# Side-chain swaps in a minibinder against a LytTR family regulator

The target was a LytTR family transcriptional regulator DNA-binding domain-containing protein from Cohnella.

Target sequence: MNQPVTRDRNNNSEVIMMDMEDVLYIQTEDGAVVFHTPEGSFYPLIPSLSMYAKHTEALGFEKLDRTNLVNMKKVKEFDLKHGLVYFEEQISSNSRSQSAIVAFMNIGKLKEMIMTWIERNTK

Starting binder: SELSEDEIEEILESINSFLRPLREFKKKFTDEESIENADKLIAFMEWFKEFHKDFKDPDDYRQAKKIAKQIAKDAPDKEEREELLKLIDELELN

Folding the sequences together gives this model.
């Protein structure tokens, strides 16, 4: 599934058709919807988190916090204590790895689902 | 003021009538940059057609036409840009 995005928050740059399977997570940030990928951040032309929630459910995206959608196929590790998922296995204390928030109120509810995905993704 | 189901169906038919000549025009391209640009325009309009149920505001349809024009202006050849813009001008999205 492809979505039109740009590198520019104001959409004043080249349009790229992005495959949603390459997106790590979607996050609302300062009033914008942002697609986070291994190549960095992109801005969709239609900035509606609820629209993407509807259309990416079948791709394995899950809402882990009210402000995100996380590609569970890409999640490799869960820091339950801090409520964070990572898209790379953490070999060191390097905090530069991209992460997405898991709402603390929902950790108990979401833990089994998250760990099931991680087991699947790391086999 | 949301678009009616009849207005949406008319827009989808306009997109299909645009895509047919665009695909034929693309067959004349031999360089990768022109092919990639045409494929981007095709992919964008196919995306809009696929996700039409989520676009009931007329402003979303006008914005789609503006984006299509931006993609056409990125074509590497002047004659290409002019023909693509001509095809887009015939596109009736409201």
């Amino acid at each position: 599934m492809n979505q039109p995005v740009t590198r520019d928050r104001n959409n004043n740059s080249e349009v790229i058709m992005m495959d949603m399977e390459d997106v790590l997570y979607i996050q609302t940030e300062d009033g914008a919807v942002v697609f986070h990928t291994p190549e960095g951040s992109f801005y969709p032309l239609i900035p509606s988190l609820s629209m993407y929630a509807k259309h990416t459910e079948a791709l394995g995206f899950e809402k882990l916090d009210r402000t995100n959608l996380v590609n569970m196929k890409k999640v490799k590790e869960f820091d339950l204590k801090h409520g964070l998922v990572y898209f790379e296995e953490q070999i060191s204390s390097n905090s530069r790895s991209q992460s997405a928030i898991v709402a603390f109120m929902n950790i108990g509810k979401l833990k089994e689902m998250i760990m099931t995905w991680i087991e699947r993704n790391t086999k | 003021s949301e678009l009616s189901e009849d207005e949406i169906e008319e827009i989808l038919e306009s997109i299909n009538s645009f895509l047919r000549p665009l695909r034929e025009f693309k067959k004349k391209f031999t360089d990768e940059e022109s092919i990639e640009n045409a494929d981007k325009l095709i992919a964008f309009m196919e995306w809009f057609k696929e996700f039409h149920k989520d676009f009931k505001d007329p402003d979303d349809y006008r914005q789609a036409k503006k984006i299509a024009k931006q993609i056409a202006k990125d074509a590497p050849d002047k004659e290409e840009r002019e023909e693509l813009l001509k095809l887009i001008d015939e596109l009736e999205l409201n």

All structures and outcomes here are model predictions, and experiments might show different effects on binding.

Round 1. F51N was inferior by the score to the starting design, the initial reference. In helix 2 of the binder, Phe51 had rested against target Met1 and His55. The variant could not be placed reliably on the target, but a small polar amide is probably a poor substitute for a ring at this partly nonpolar site.

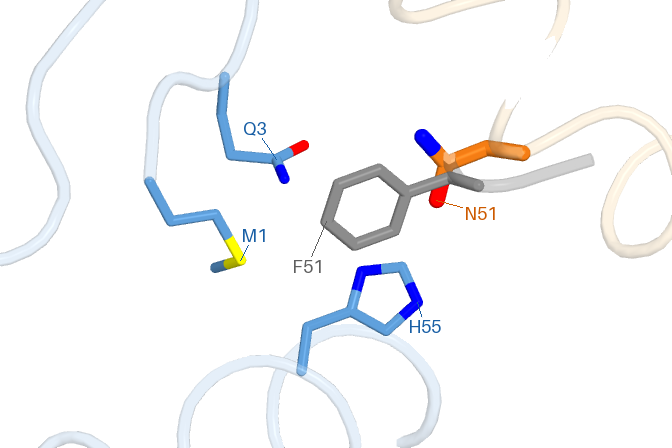
F51N near target Met1, Gln3 and His55, with the old side chain gray, the new one orange and target residues blue. The close-ups each come from a single predicted structure, whose polar contacts are dashed; the text goes by what most predictions agree on, which may be fewer bonds.

Round 2. The pair F55L/D74L proved inferior. The binder's loop residue Phe55 had leaned on target Ile46, while Asp74 in helix 3 only grazed target Glu14. No dependable complex emerged, so the cost could not be assigned to either the lost ring or the replacement of a charge with a greasy side chain.

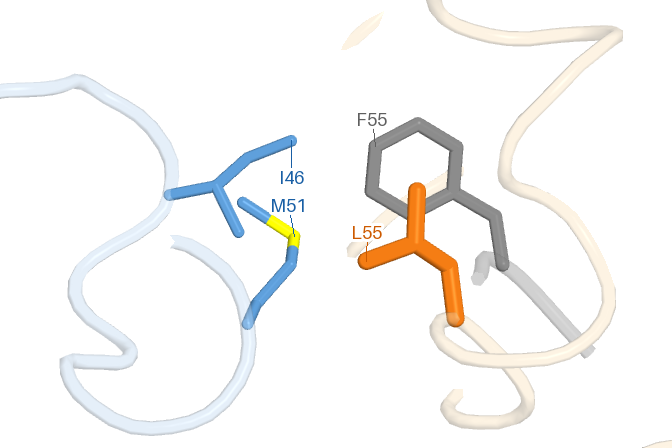
F55L beside target Ile46 and Met51.

Round 3. K40Y also scored as inferior. From helix 2, binder Lys40 had formed a salt bridge with target Glu14 and a hydrogen bond to the backbone of target Val15. The variant's pose was uncertain, but tyrosine carries no positive charge, and losing that pairing is a likely explanation.

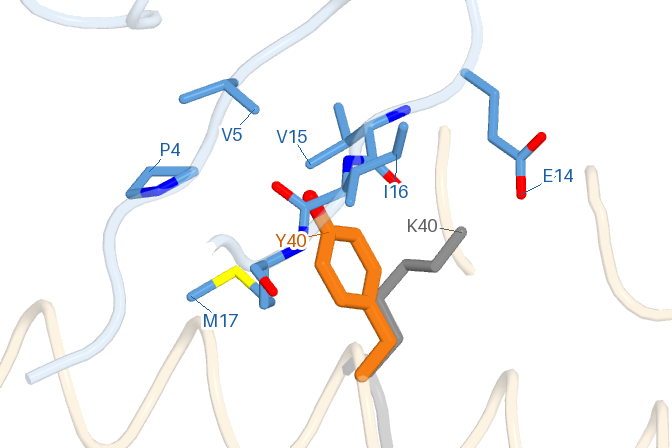
K40Y superposed on the reference pose, with target Pro4, Glu14, Val15 and Met17.

Round 4. With F44H/F51Y, the design was inferior to the reference. Binder Phe44 had covered target Pro4 and Met17, and binder Phe51 had met target Met1 and His55. Both swaps kept a ring while adding polarity, which may suit these surfaces poorly. The model found no convincing arrangement, and the two effects could not be separated.

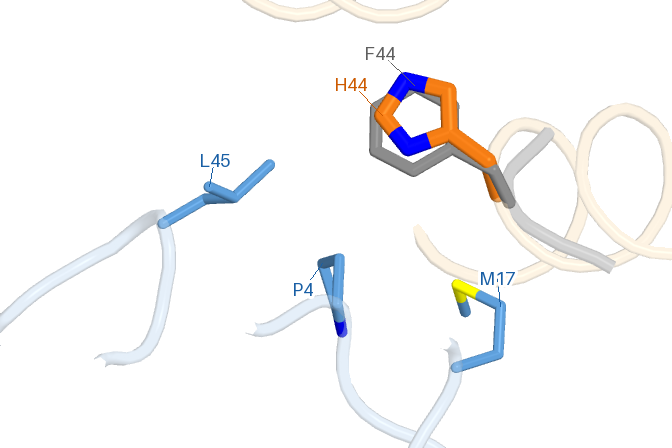
F44H superposed on the reference pose, with target Pro4, Met17 and Leu45.

Round 5. I67M was far superior by the score and became the reference. In helix 3, binder Ile67 had touched target Val15 and Leu45. Methionine kept both and also reached target Pro4 and Asn11, suggesting that a longer, unbranched chain filled the site more completely. Elsewhere, binder Phe44 and Trp47 gained contact with target Leu45, and binder Lys66 formed a hydrogen bond to the backbone of target Asn10.

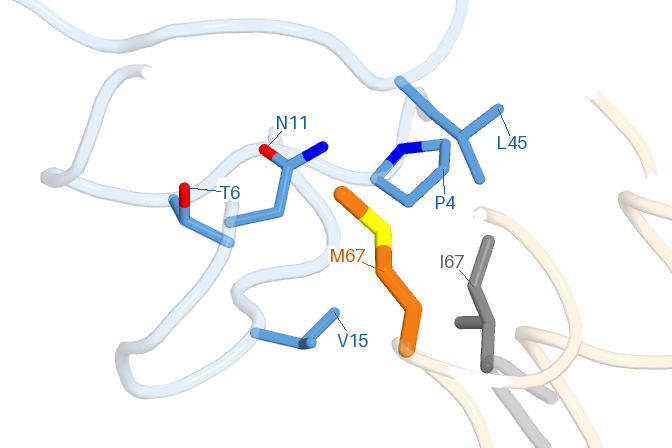
I67M among target Pro4, Asn11, Val15 and Leu45.

Round 6. D60L/Q70I, made on the Met67 design, came out superior and was carried forward. Both swaps lay in helix 3. Binder Asp60 had skimmed target Leu45, and leucine lightly touched both Leu45 and Pro47. Binder Gln70 had lain against target Ser13 and Val15, whereas isoleucine met Asn12 and Val15. Hydrocarbon side chains plausibly suited these nonpolar neighbors better, though neither swap was tested alone. The gain came despite binder Phe44 losing target Leu45 and binder Met67 losing target Pro4.

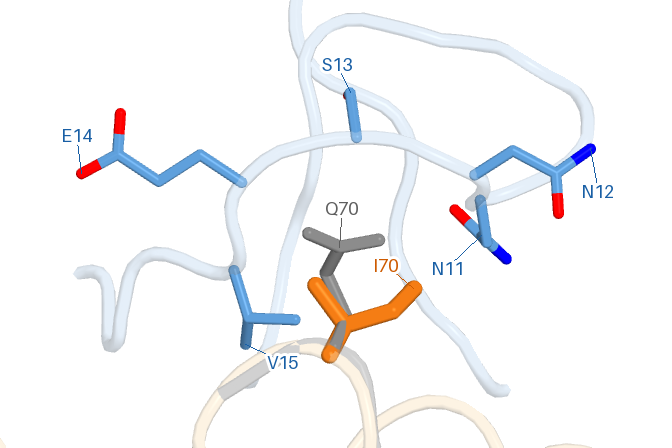
Q70I beside target Asn12, Ser13 and Val15.

Round 7. F51L/L60P was inferior by a wide margin. In the reference, binder Phe51 spanned target Met1, Gln3, Met51 and His55, of which leucine retained only Met51. Binder Pro60 met target Ile46 in place of Leu60's faint contacts with Leu45 and Pro47. Binder Trp47 also lost target Met17, and binder Asp54 lost target Met51. Reduced coverage at position 51 and a proline constraining helix 3 could each have contributed.

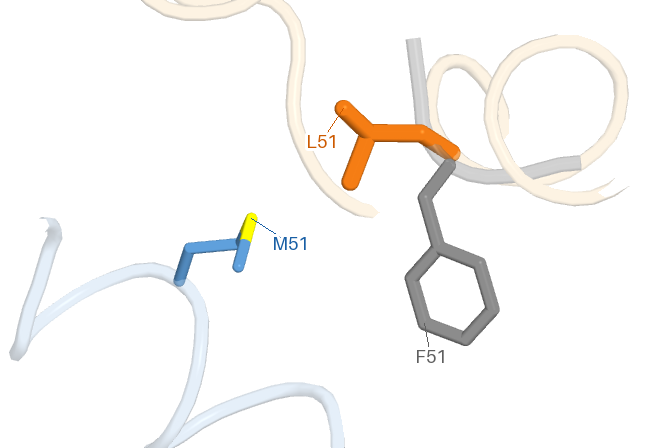
F51L beside target Met51, with the reference binder superposed on the new pose.

Round 8. The score rated D54E/Q63R superior, making it the new reference. In helix 2, binder Asp54 had contacted target Met51 and hydrogen-bonded to target His55. Glutamate, one carbon longer, kept both and added a salt bridge to target Lys54. In helix 3, binder Gln63 had rested on target Leu45, while arginine hydrogen-bonded to target Asn11 and the backbone of Asn10. Binder Lys66 gave up its own bond to that backbone, and binder Met67 regained target Pro4. Longer reach toward polar partners may explain the gain, but the credit belongs to the pair.

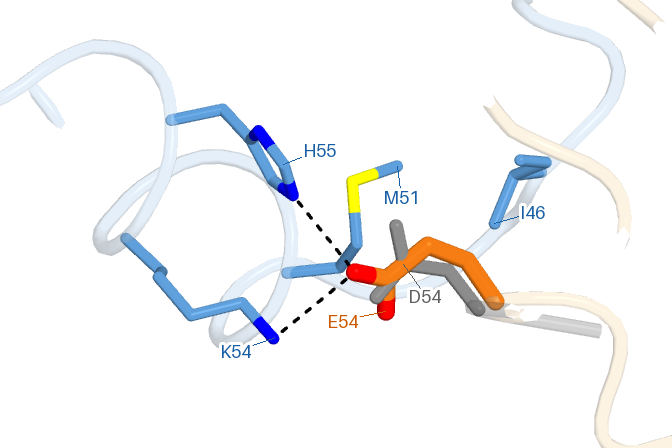
D54E with target Ile46, Met51, Lys54 and His55.

Round 9. E54D/D74P was far inferior. Binder Glu54 had engaged target Met51, Lys54 and His55, whereas binder Asp74 had scarcely reached target Glu14. The variant had no trustworthy pose. Because aspartate at position 54 had served in earlier references, suspicion falls partly on proline disturbing helix 3, although this round did not isolate it.

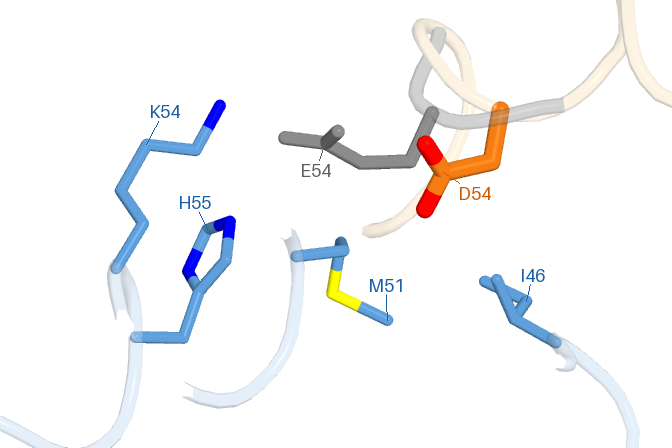
E54D superposed on the reference pose, with target Met51, Lys54 and His55.

Round 10. F55M was about level by the score, and the reference kept Phe55. Methionine in the binder's loop lay against target Ile46 just as phenylalanine had. That contact apparently did not require an aromatic ring.

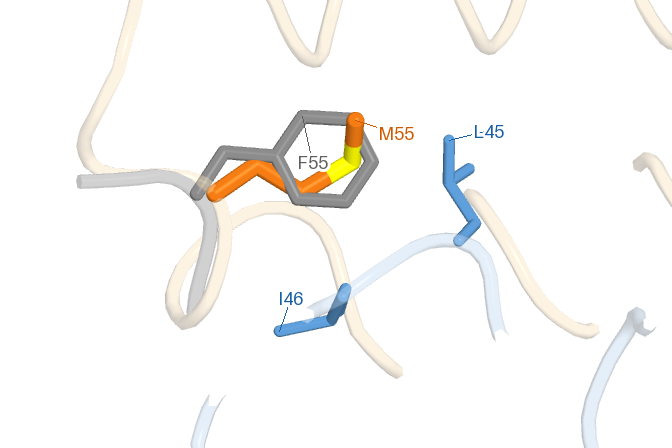
F55M next to target Leu45 and Ile46.

Round 11. The combination F51M/F55E was inferior. At binder position 51, methionine preserved the ring's contacts with target Ile46, Met51 and His55 but lost target Met1. At position 55, glutamate only brushed target Ile46 and Met51, a nonpolar setting presumably ill suited to a carboxylate. Binder Trp47 and Glu50 picked up target Met1 and binder Phe44 reached target Leu45, while binder Glu54 and Leu60 lost target Met51 and Pro47, respectively. Either swap could have caused the decline.

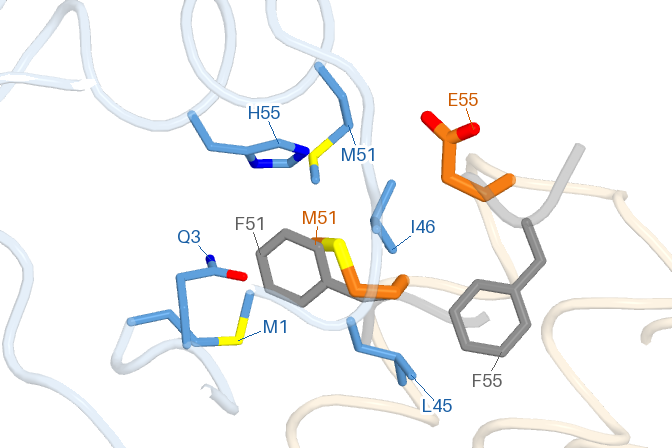
F51M/F55E with target Met1, Ile46, Met51 and His55.

Round 12. M67G gave a far inferior design. Binder Met67 had nestled among target Pro4, Asn11, Val15 and Leu45, and glycine kept only marginal contact with the last two. Binder Trp47 lost target Leu45, binder Arg63 lost its bond to target Asn11, and binder Leu60 shifted from target Pro47 to Ile46. New contacts from binder Phe44 to target Leu45 and binder Glu54 to target His55 did not compensate. Glycine probably left the site unfilled and may also have loosened the helix.

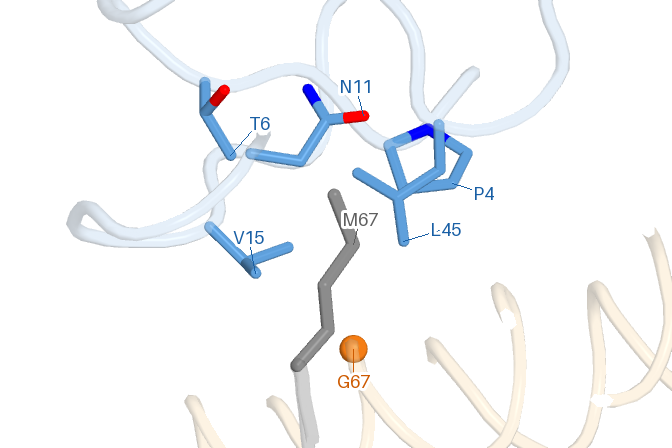
M67G among target Pro4, Asn11, Val15 and Leu45.

Round 13. By the score, M67S/I70S was inferior. Binder Ser67 hardly reached target Val15 and Leu45, and Ser70 traded isoleucine's contacts with target Asn12 and Val15 for a glancing one with Ser13. Small polar side chains likely left target Val15 poorly covered. Binder Asp74 also drew near the like-charged target Glu14, and binder Trp47 and Leu60 lost target Met17 and Pro47, respectively. The contacts do not explain why this double swap cost less than glycine alone.

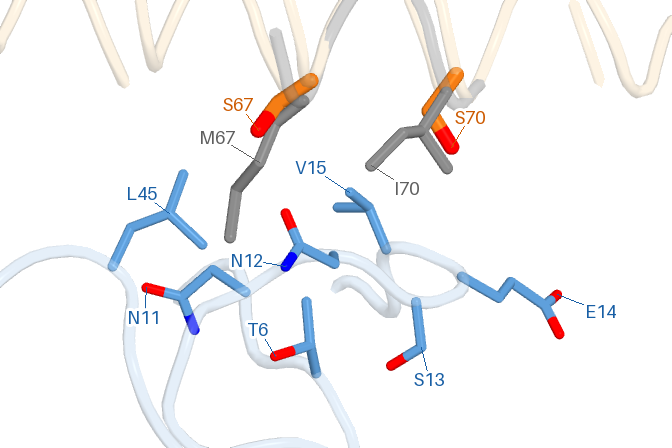
M67S/I70S with target Asn12, Ser13, Val15 and Leu45.

Round 14. K66V/D74S scored essentially the same as the reference and was not adopted. In helix 3, binder Lys66 had hydrogen-bonded to target Asn12, whereas valine merely brushed Asn11 and Asn12. Binder Ser74 lost aspartate's slight contact with target Glu14, and binder Ile70 gained target Ser13. Both swapped positions seem to have been peripheral, unless their effects cancelled.

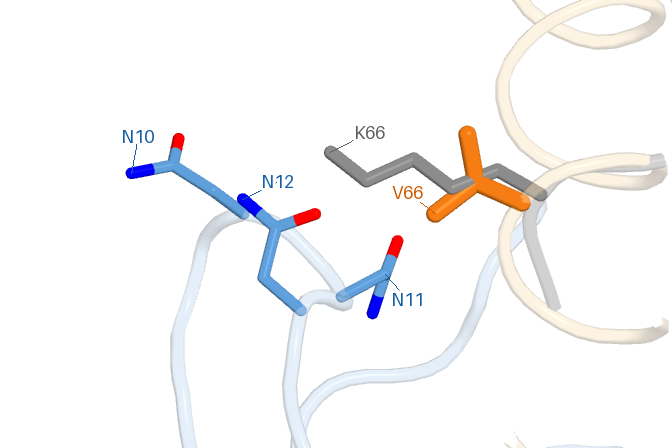
K66V near target Asn10, Asn11 and Asn12.

Round 15. E54Y/R63I turned out greatly inferior. Binder Tyr54 lost glutamate's salt bridge to target Lys54 and its contacts with Met51 and His55, only grazing Ile46. Binder Ile63 could not reproduce arginine's hydrogen bonds to target Asn10 and Asn11, and sat loosely by Val15 and Leu45. Binder Lys40 also lost its bond to the target Val15 backbone, while binder Trp47 and Phe51 lost target Leu45 and Met1, respectively. Removing two polar anchors together probably unsettled the wider interface.

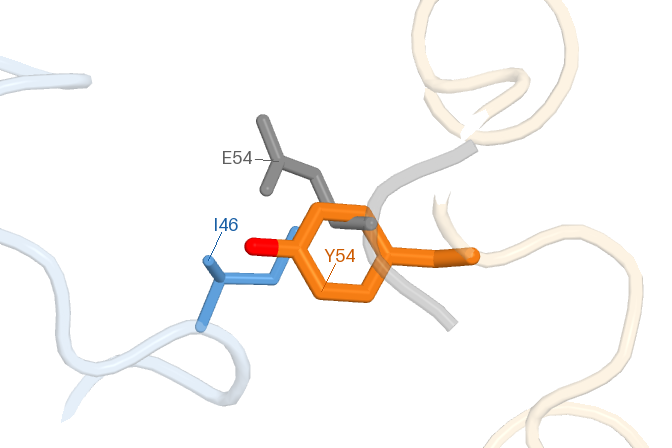
E54Y near target Ile46, with the reference binder superposed on the new pose.

Round 16. The single swap F44M was far inferior by the score. Binder Phe44 had bridged target Pro4 and Met17, but methionine held only Met17, and binder Leu60 lost target Pro47. A flat ring stacks well against proline, and nonpolar character alone apparently could not replace that shape.

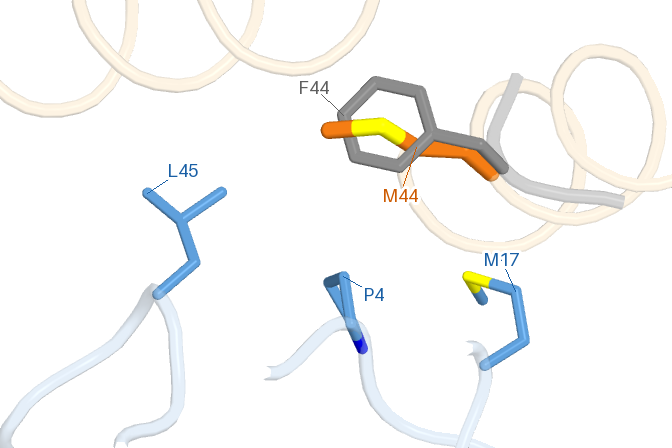
F44M with target Pro4, Met17 and Leu45.

The best design overall was the round 8 reference, carrying D54E/D60L/Q63R/I67M/Q70I. It was far superior to the start by the score, and its interface was predicted with confidence.

Final binder: SELSEDEIEEILESINSFLRPLREFKKKFTDEESIENADKLIAFMEWFKEFHKEFKDPDLYRRAKKMAKIIAKDAPDKEEREELLKLIDELELN

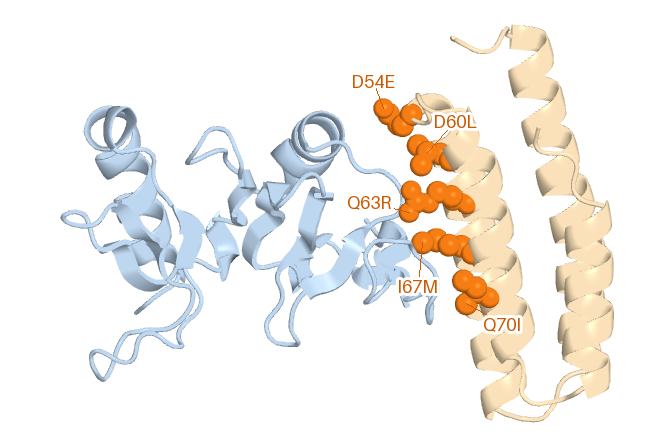
The final complex, with the target pale blue, the binder pale orange and side chains that differ from the start shown as orange spheres.

Against this target, the predictions favored a nonpolar center with polar anchors around it. In binder helix 2, they favored phenylalanine at position 44 over target Pro4 and Met17, and at position 51 over target Met1, Ile46, Met51 and His55. Between them, binder Trp47 made broad contacts and a hydrogen bond to target Gln3, though it was never varied. In helix 3, the clearest preference was for a long, flexible methionine at position 67, reaching target Pro4, Asn11, Val15 and Leu45. Binder Ile70 and the untested Ile71 also covered target Val15, and binder Leu60 met target Pro47. Loop position 55 accepted phenylalanine or methionine against target Ile46.

The favored polar anchors were binder Lys40 opposite target Glu14, binder Glu54 opposite target Lys54 and His55, and binder Arg63 opposite target Asn10 and Asn11. The last two were supported only as a pair. Binder positions 66 and 74 appeared more tolerant. The predictions argued against shrinking position 67, replacing the phenylalanines at 44 and 51, or stripping the anchors of their charge. On evidence from paired swaps alone, they also disfavored an acid at position 55 and proline in helix 3.